The binder covers a surface of a YokE-like PH domain-containing protein from Chloroflexota, made up of several β-strands, neighbouring loops and a short stretch of helix. Exposed aromatic and aliphatic side chains lie there among charged ones. The binder is a 122-residue nanobody (VHH), which reaches this surface through its three complementarity-determining regions (CDRs).

Target sequence: MGDYNRSTKEISFEQITPDVMQSINQYIEKYNLGDILKDVSQCIISTSEKIKKGLFGGAGPKLLVQTAILTNRWLILADRVDQNAIYIRTMQLSDITVEDYEKSSFYKMIPDTGLNISGMVTDASENGTFFLPLGKDAAGDKFKEAVIRLVQEAKK

Starting nanobody: EVQLQASGGGLVQAGGSLRLSCAASGSISSRTIMAWYRQSPGKERELVAKSLGSRTDYADSVKGRFTISNDAAKNTVDLQMNSLKPEDTAVYYCNAQIFRLIGGWWLIKSVWGQGTQVTVSS

This is the structural model for those sequences.
């Protein structure tokens, strides 16, 4: 956090790479999640490149490439860390709350852009707030607004 | 598994000083935001001071009178309160916001200590 050059671009569902999609499908099967990829609203790729030693003294990955799939009911994240392992996270939109990171109490101490996400994350062993980094760009802003809107709609 | 224990509260005359201490049961790292909050009766809990490594931030109402500091040897975060005023009367709470790397992603955990009462008499 705070030490990255971040960018986001919108992609189509079909542009998700086969290895990422395979990891997502294996996760869906492992946790018996059903048809969570139905009614896709938006897909993005976000890239975070560590630009220099900062507030966290070199902690965290040098390169993070995140694929996100947003549906009317689910947020699905596939995080490739340092061109190696892919980590999958899934959240029902009705089970989470979201906050624009720039409006959070963290922003003054650790400037960054993205979303704070709290609530029920599939297979999470700890409660807390997950930070979803997003580029300070048109695609990042569009995705952020879409997640906030759909989470609100999922709770009606 | 960090646990926080706040201590050092008490009764003090206006103009006096008091030092609060927050002991942590786990390591406090430069990646942890340590903070002191306070809550007066009938009011919402408010930030008093916070630190991240050498960076500090203070509420306007205490700036210049209160100092937050870390003591790595004692694994504590202290709040030195000088020039105390009756309006500083509150229950004071320490807080840690711990950043963990899980699966290449930052999880932010918030941990609260039990409060310690500070009463400033006029």
């Amino acid at each position: 956090m705070g030490d990255y050059n971040r960018s986001t671009k919108e992609i189509s569902f079909e542009q998700i790479t086969p290895d990422v999609m395979q990891s997502i499908n294996q996760y869906i099967e492992k946790y018996n999640l059903g048809d969570i990829l139905k009614d896709v609203s938006q897909c993005i790729i976000s890239t975070s490149e560590k630009i220099k030693k900062g507030l966290f003294g070199g902690a965290g990955p040098k390169l993070l490439v995140q694929t996100a799939i947003l549906t009317n009911r689910w947020l699905i994240l596939a995080d490739r860390v340092d061109q190696n392992a892919i980590y999958i996270r899934t959240m029902q939109l009705s089970d989470i709350t979201v906050e624009d990171y720039e409006k959070s109490s963290f922003y003054k101490m650790i400037p960054d852009t993205g979303l704070n996400i709290s609530g029920m994350v599939t297979d999470a062993s700890e409660n807390g707030t997950f930070f979803l980094p997003l580029g300070k760009d048109a695609a990042g802003d569009k995705f952020k607004e879409a997640v906030i809107r759909l989470v609100q709609e999922a709770k009606k | 598994e960090v646990q926080l224990q706040a201590s050092g509260g008490g009764l003090v005359q206006a103009g006096g000083s008091l030092r609060l201490s927050c002991a942590a049961s786990g390591s406090i790292s430069s990646r942890t935001i340590m903070a002191w909050y306070r809550q007066s009766p009938g009011k919402e809990r408010e930030l008093v001071a916070k630190s991240l490594g050498s960076r500090t931030d203070y509420a306007d109402s205490v700036k210049g009178r209160f100092t937050i500091s870390n003591d790595a040897a004692k694994n504590t975060v202290d709040l030195q309160m000088n020039s105390l005023k009756p309006e500083d009367t509150a229950v004071y709470y320490c807080n840690a916001q711990i950043f963990r790397l899980i699966g290449g992603w930052w999880l932010i955990k918030s941990v609260w200590g039990q409060g310690t009462q500070v009463t400033v008499s006029s």

All structures are predicted, and every binding outcome is computed from them rather than measured. Numbering runs sequentially along each chain and follows no antibody scheme. Each step alters the baseline, the best design so far. Changed residues belong to the binder, and their contact partners belong to the target.

## Step 1: R100N/W106V

In CDR3, Arg100 forms a salt bridge with Glu126, while Trp106 rests against Met1 and Ala59 and pairs its backbone with Phe131. With both replaced, predicted binding is much weaker, and the binder has no reliable placement. Losing a charge pair and a large ring could each contribute. The starting design remains the baseline.

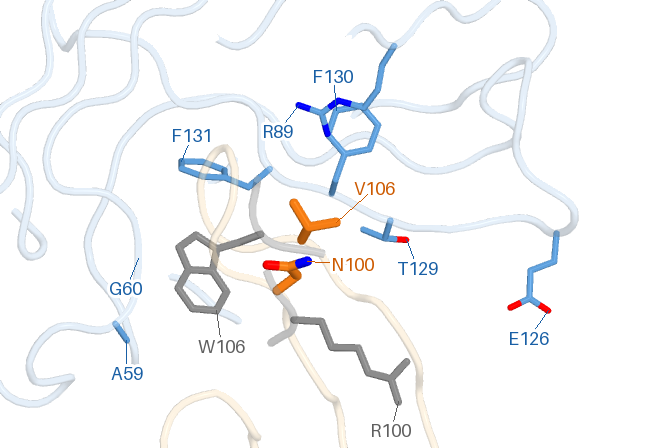
R100N/W106V near target Ala59, Glu126 and Phe131, with old side chains in gray, new ones in orange and target residues in blue. Dashes in these pictures mark polar contacts in a single prediction; the text goes by what most predictions agree on, which may be fewer bonds.

## Step 2: G103R/G104D

These CDR3 glycines sit at the edge of contact, Gly103 near Val81, Tyr87 and Arg89, and Gly104 near Pro61, Leu64 and Val81. Predicted binding weakens, and the pair is dropped. The model settles on no clear complex. Two charged side chains may restrict the loop, or the aspartate may suit its nonpolar surroundings poorly.

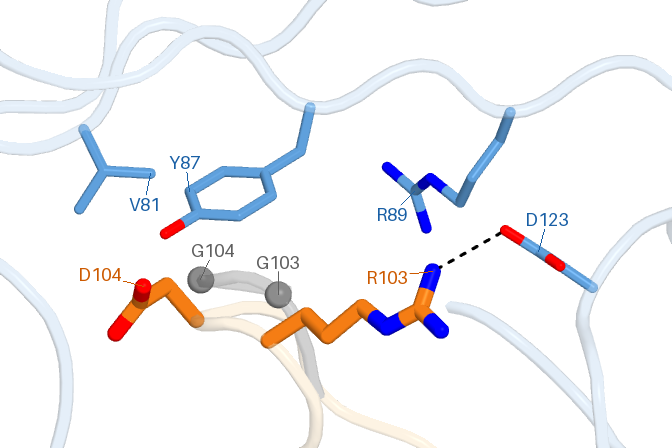
G103R/G104D beside target Val81, Tyr87, Arg89 and Asp123.

## Step 3: L101T/I108V

Within CDR3, Leu101 touches Gly60, and Ile108 lies against Phe106 while hydrogen-bonding to Thr129, backbone to backbone. The variant has weaker predicted binding and is discarded. Its docking is uncertain, but both replacements remove nonpolar surface, which plausibly loosens the loop's fit.

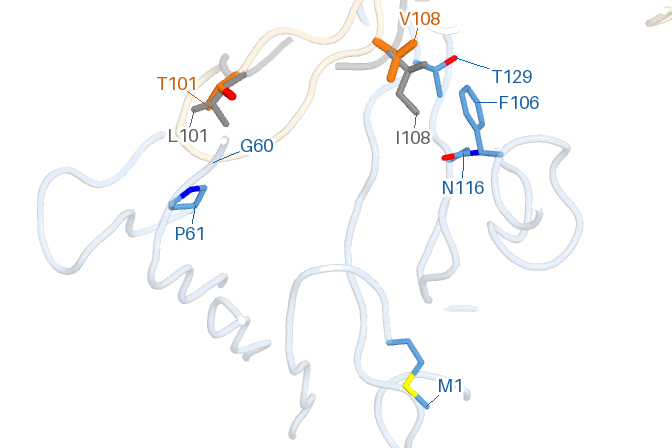
L101T/I108V with target Gly60, Pro61, Phe106 and Thr129.

## Step 4: L52D

Leu52 in CDR2 sits against Met109 and Ile110. Aspartate here makes predicted binding much weaker, so leucine stays. No dependable bound structure emerges. The likely cause is that a carboxylate pressed against two hydrophobic side chains gives up water without gaining a polar partner.

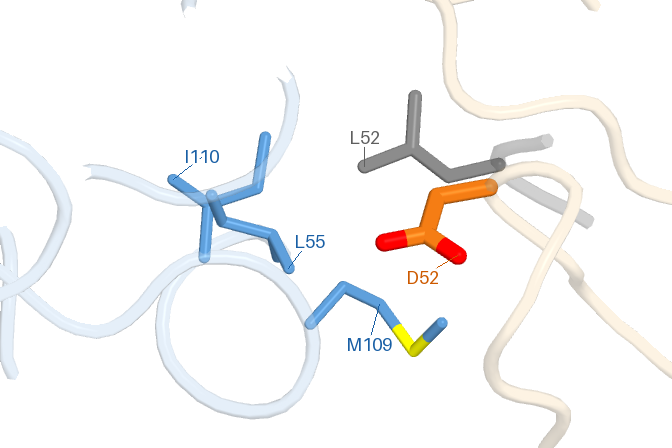
L52D near target Leu55, Met109 and Ile110.

## Step 5: D57E

Asp57, also in CDR2, forms a salt bridge with Lys108. Lengthening it by one methylene strengthens predicted binding, and this variant becomes the baseline. Glu57 only grazes Lys108 and Met109. Elsewhere, binder Ile102 loses its backbone hydrogen bond to Arg89, and binder Trp105 and Lys109 lose contact with Phe131 and Asn127, respectively. The contacts do not explain the gain, though the original salt bridge appears dispensable.

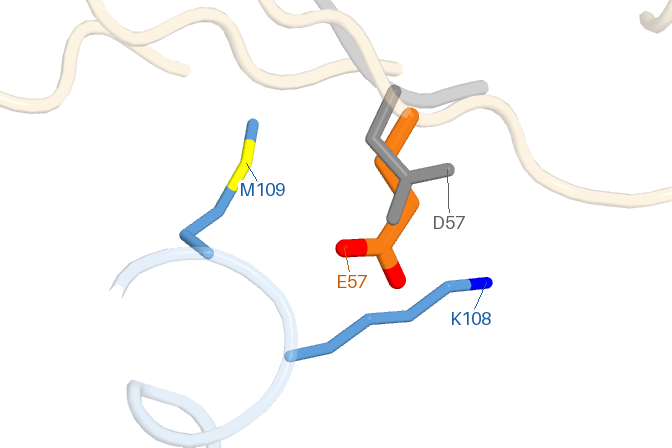
D57E beside target Lys108 and Met109.

## Step 6: R31K/S51D/E57G/L107V

Arg31 in CDR1 contacts Phe56 and Ala59, while Ser51 and Glu57 in CDR2 skim Met109, the latter also Lys108. Leu107 in CDR3 lies across Glu126, Gly128 and Phe130. Predicted binding is far weaker, and the baseline stands. The complex cannot be modelled with confidence. A new carboxylate near Met109 is one possible cause, but the four changes cannot be separated.

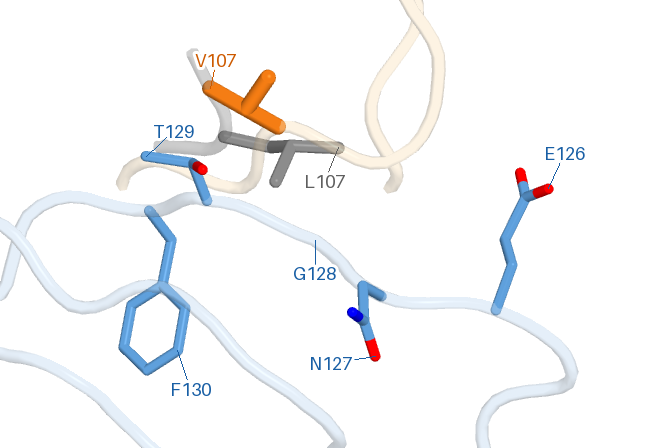
L107V alongside target Glu126, Gly128, Thr129 and Phe130.

## Step 7: Q97N/G103R

In CDR3, Gln97 touches Phe106, and Gly103 only brushes Val81 and Tyr87. Together the changes give stronger predicted binding and are carried forward. Asn97 keeps the Phe106 contact, and Arg103 lies against Tyr87, despite the nearby positive charge of Arg89. Binder Leu107 gains Thr129, while binder Trp105 leaves Leu77. Arginine's flat guanidinium group suits an aromatic face, which may help. Its acceptance here casts suspicion on G104D in step 2, although the backgrounds differ.

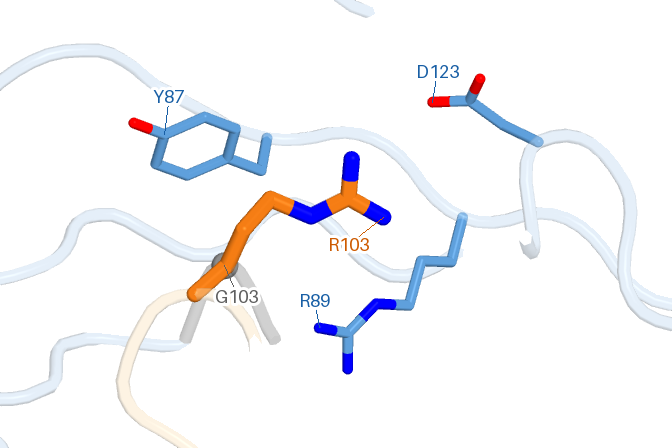
G103R with target Tyr87, Arg89 and Asp123.

## Step 8: R31I/W105A

Arg31 still contacts Phe56, whereas Trp105 in CDR3 now makes only marginal contact with Phe130. Predicted binding is stronger with the pair, which joins the baseline. Ile31 keeps the Phe56 contact, and the small Ala105 fits against Phe130. Binder Ile33 gains Ile110, and binder Ile102 recovers its backbone bond to Arg89. Removing a poorly seated ring may let the loop settle, and isoleucine may better match a nonpolar neighbour.

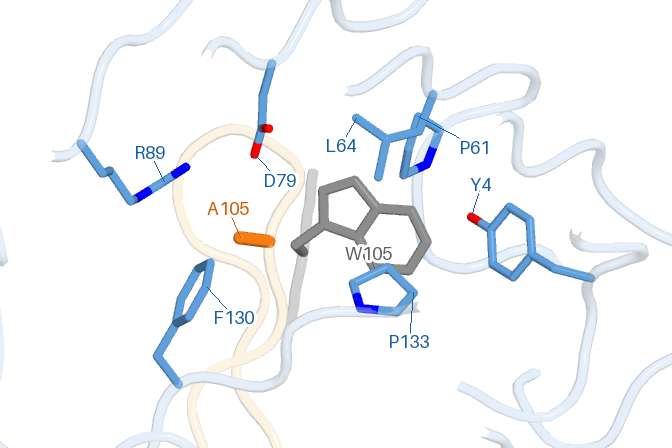
W105A among target Leu64, Asp79, Arg89 and Phe130.

## Step 9: R55K/L101F/I102E/L107V

Arg55 in CDR2 touches Leu55 and hydrogen-bonds to the Met109 backbone. In CDR3, Leu101 contacts Gly60, Ile102 bonds through its backbone to Arg89, and Leu107 covers Glu126, Gly128 and Thr129. The combination strengthens predicted binding and forms the new baseline.

Phe101 spreads over Gly60, Pro61, Leu64 and Val81, a nonpolar patch suited to a broad ring. Lys55 keeps the hydrogen bond and leans on Met109, Glu102 keeps the backbone bond, and Val107 makes little contact. Binder Arg103 adds a backbone bond to Arg89, and binder Trp106 and Ile108 gain packing against Gly60 and Thr129, respectively. The ring is a plausible contributor, but it is not tested alone.

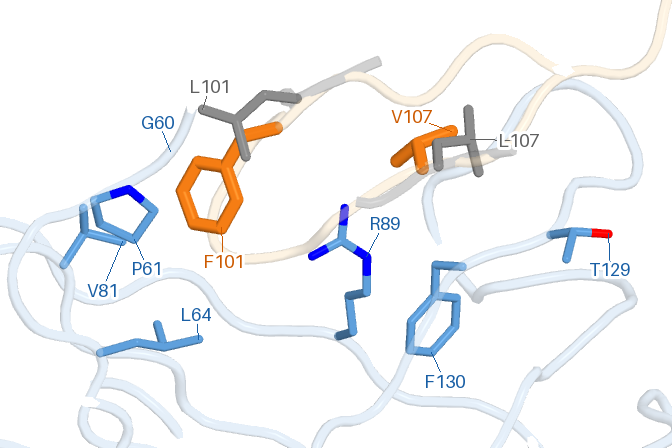
L101F/L107V with target Gly60, Pro61, Leu64, Val81, Thr129 and Phe130.

## Step 10: I31V/S51L/N97L/F101M

Ile31 now lies loosely by Ala59 and Ile110, and Ser51 by Met109. Asn97 contacts Phe106, and Phe101 occupies its nonpolar patch. Predicted binding becomes much weaker, so none of these changes is kept. No reliable complex is obtained. Flexible methionine may cover the patch less well than a ring, or the two new leucines may disturb their loops.

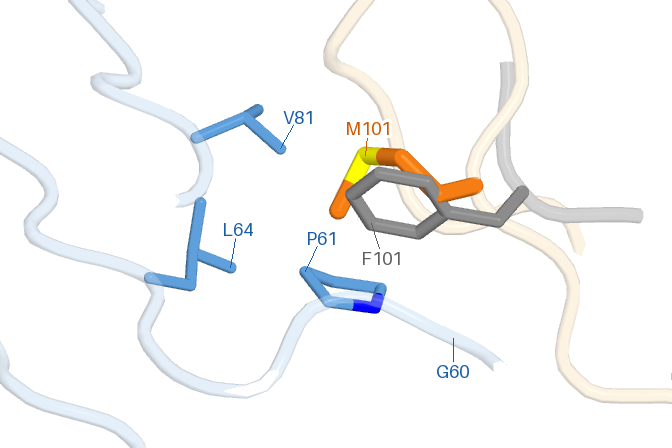
F101M beside target Gly60, Pro61, Leu64 and Val81.

## Step 11: I28L/G53R

Neither Ile28 in CDR1 nor Gly53 in CDR2 touches the target consistently. Predicted binding is essentially unchanged, and the baseline is retained. Leu28 remains out of contact, while Arg53 reaches Phe56. That extra contact, apparently peripheral, brings no evident benefit.

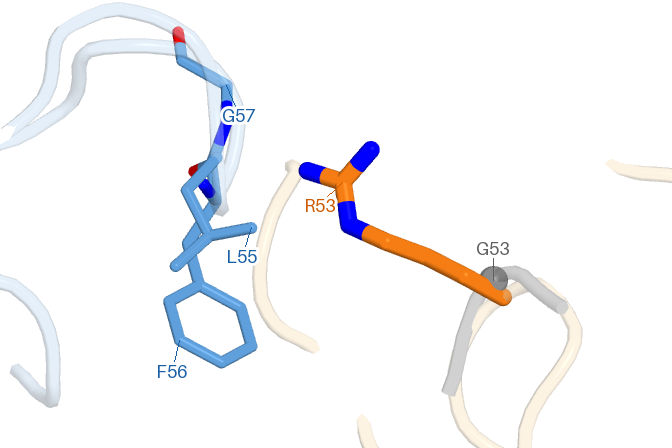
G53R near target Leu55, Phe56 and Gly57.

## Step 12: A105I

Ala105 rests against Phe130. With isoleucine, predicted binding stays about the same, and alanine is kept. Ile105 contacts Arg89 and Phe131 as well as Phe130. The site evidently has room for a medium aliphatic side chain, but filling it offers no clear advantage.

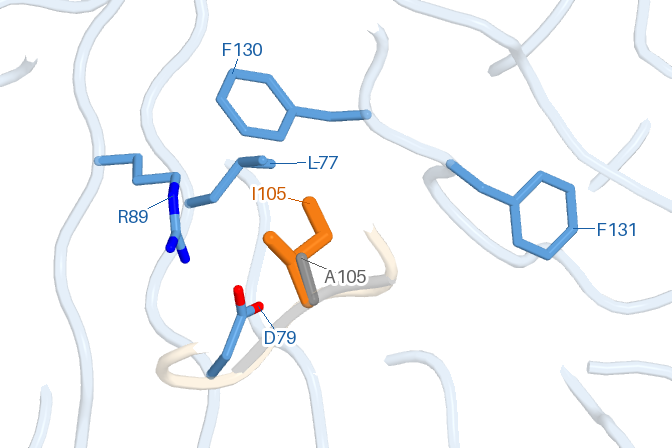
A105I with target Arg89, Phe130 and Phe131.

## Step 13: F99G/F101H/A105S/I108V

All four positions make nonpolar contacts from CDR3: Phe99 with Met1, Phe106 and Ile110, Phe101 with its patch, Ala105 with Phe130, and Ile108 with Phe106 and Thr129. Much weaker predicted binding follows, and the variant is set aside.

The binder shifts, and Gly99 makes no lasting contact. His101 hydrogen-bonds to the Gly60 backbone but leaves Leu64 and Val81, while Ser105 bonds to Asp79 and Arg89. Val108 retains only its backbone pairing with Thr129. The new hydrogen bonds apparently cannot make up for so much lost hydrophobic packing.

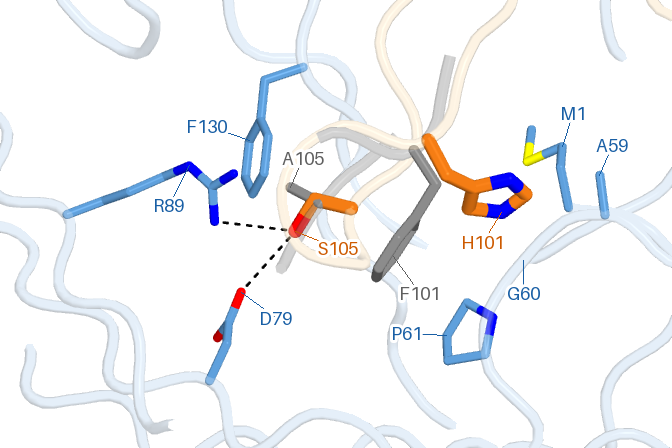
F101H/A105S among target Gly60, Pro61, Asp79, Arg89 and Phe130.

## Step 14: F101H/R103F/W106M/I108H

Phe101 covers its patch, and Arg103 contacts Tyr87, bonds through its backbone to Arg89 and forms a salt bridge with Asp123. Trp106 touches Met1, Ala59 and Gly60, and Ile108 touches Phe106 and Thr129. Predicted binding is weaker, leaving the baseline in place.

His101 contacts only Phe56 and Gly60, and Phe103 keeps only Tyr87. Met106 turns to Phe56 and Phe131, while His108 preserves the isoleucine's contacts. Both backbone pairings, with Phe131 and Thr129, survive. Poorer packing from positions 101 and 106, or the lost bond to Arg89, may account for the decline.

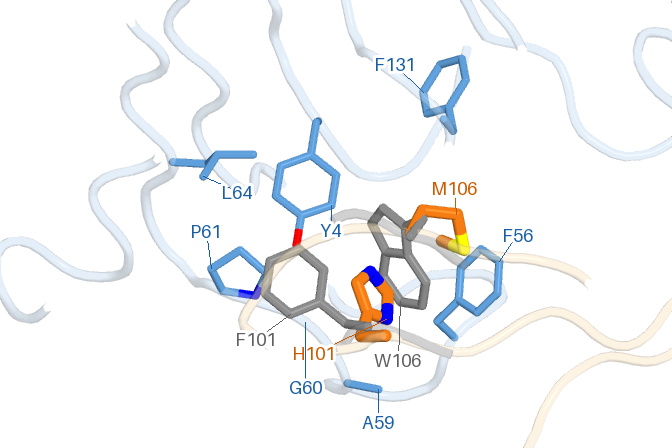
F101H/W106M near target Phe56, Gly60, Pro61, Leu64 and Phe131.

## Step 15: R103K

Arg103 lies on Tyr87, between the opposite charges of Arg89 and Asp123. Lysine leaves predicted binding about level and is not adopted. It keeps the Tyr87 contact and the backbone bond to Arg89, but loses both the salt bridge and the close approach of like charges. These two effects may cancel, or both may be minor. The guanidinium group itself appears unnecessary.

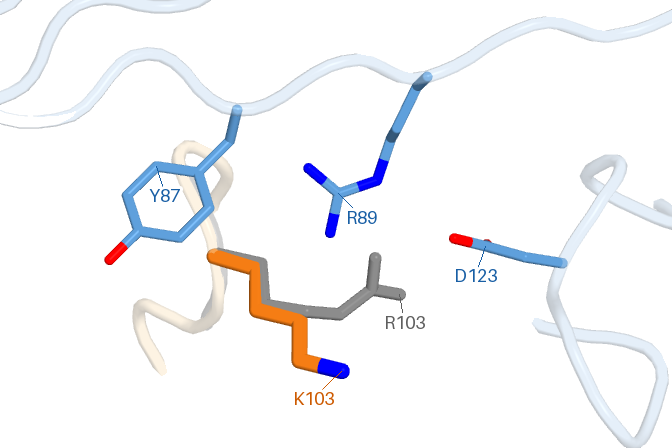
R103K beside target Tyr87, Arg89 and Asp123.

## Step 16: I31R/L52P/G104R/W106Y

Ile31 skims Ala59 and Ile110, and Leu52 contacts Met109 and Ile110. Gly104 lies loosely among several strand residues, including Asp79, Val81 and Tyr87, while Trp106 covers Met1, Ala59 and Gly60. The set makes predicted binding far weaker and is dropped.

The binder moves on the surface. Arg31 gains a salt bridge with Asp112 and a hydrogen bond to Tyr101, Arg104 meets Tyr87, and Tyr106 bonds to Tyr4. However, Pro52 loses Ile110, as does binder Ile33, and binder Lys50 loses its hold on Ser105 and Met109. Proline may distort CDR2, or arginine may crowd the glycine's site. Either way, the new polar contacts do not appear to compensate.

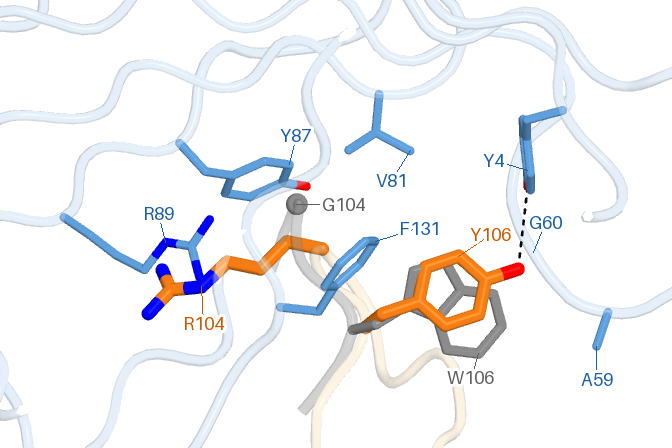
G104R/W106Y with target Tyr4, Val81, Tyr87, Arg89 and Phe131.

## Step 17: V107L

Val107 makes only glancing contact with Arg89, Thr129 and Phe130. Restoring leucine has no clear effect on predicted binding, so valine remains. Leu107 is just as loosely engaged, which suggests that L107V contributes little to the gain in step 9.

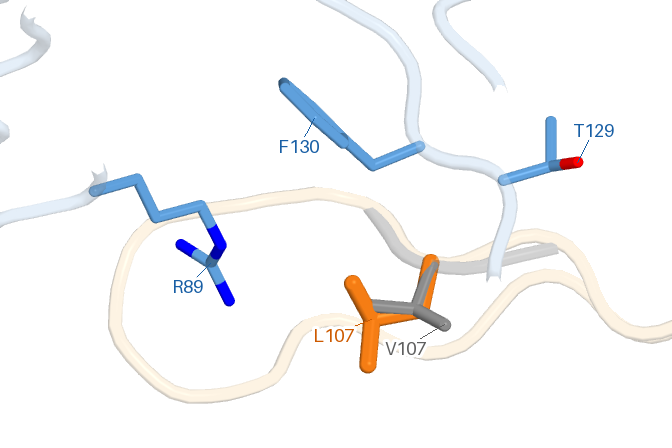
V107L near target Arg89, Thr129 and Phe130.

## Step 18: F99Y

Phe99 nestles among Met1, Phe106 and Ile110. Adding a hydroxyl weakens predicted binding, and phenylalanine is retained. Tyr99 only brushes Tyr101, Phe106 and Ile110, and binder Ile108 also loses Phe106. The hydroxyl probably fits this nonpolar site poorly, displacing the ring and disturbing the neighbouring packing.

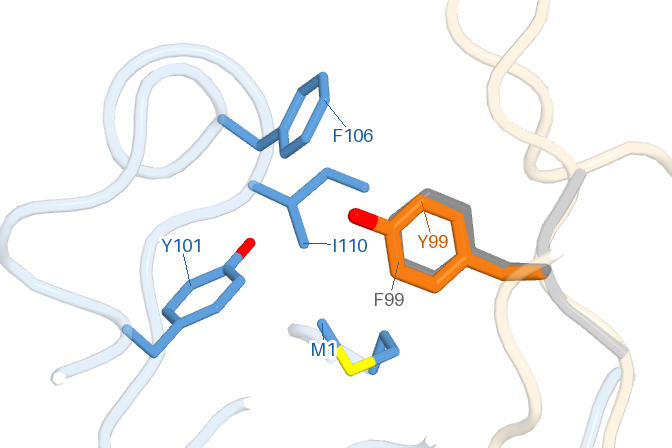
F99Y among target Met1, Tyr101, Phe106 and Ile110.

## Final design and target preferences

The best design is the baseline reached in step 9, carrying R31I/R55K/D57E/Q97N/L101F/I102E/G103R/W105A/L107V. Its interface is modelled with confidence, and its predicted binding is far stronger than that of the starting nanobody.

Final nanobody: EVQLQASGGGLVQAGGSLRLSCAASGSISSITIMAWYRQSPGKERELVAKSLGSKTEYADSVKGRFTISNDAAKNTVDLQMNSLKPEDTAVYYCNANIFRFERGAWVIKSVWGQGTQVTVSS

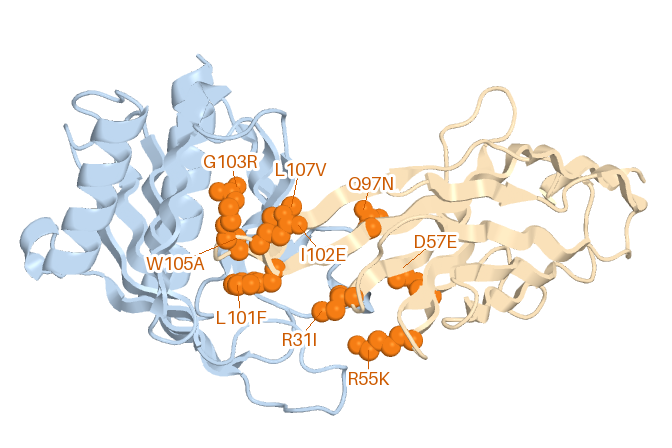
The whole final complex, with the target in pale blue, the binder in pale orange and side chains that differ from the start as orange spheres.

The predictions favor nonpolar cover over target Phe106, Met109 and Ile110. Binder Leu52 and Phe99 have the clearest support, since a single polar replacement at either weakens predicted binding. Binder Ile33, Asn97 and Ile108 add to this packing, and binder Lys50 and Lys55 hydrogen-bond to the target backbone nearby.

They also favor a phenylalanine at binder position 101, over target Gly60, Pro61, Leu64 and Val81, and a tryptophan at 106, although this evidence comes only from combined changes. The backbones of binder residues 106 and 108 pair with target Phe131 and Thr129, and those of 102 and 103 bond to target Arg89. Arginine or lysine serves at binder position 103, alanine or isoleucine at 105, and valine or leucine at 107.

The changes to avoid are an acidic side chain at binder position 52, a hydroxyl on the ring at 99 and, less certainly, a charged replacement for Gly104. Across the interface, the predictions favor keeping hydrophobic packing intact over trading it for extra hydrogen bonds or salt bridges.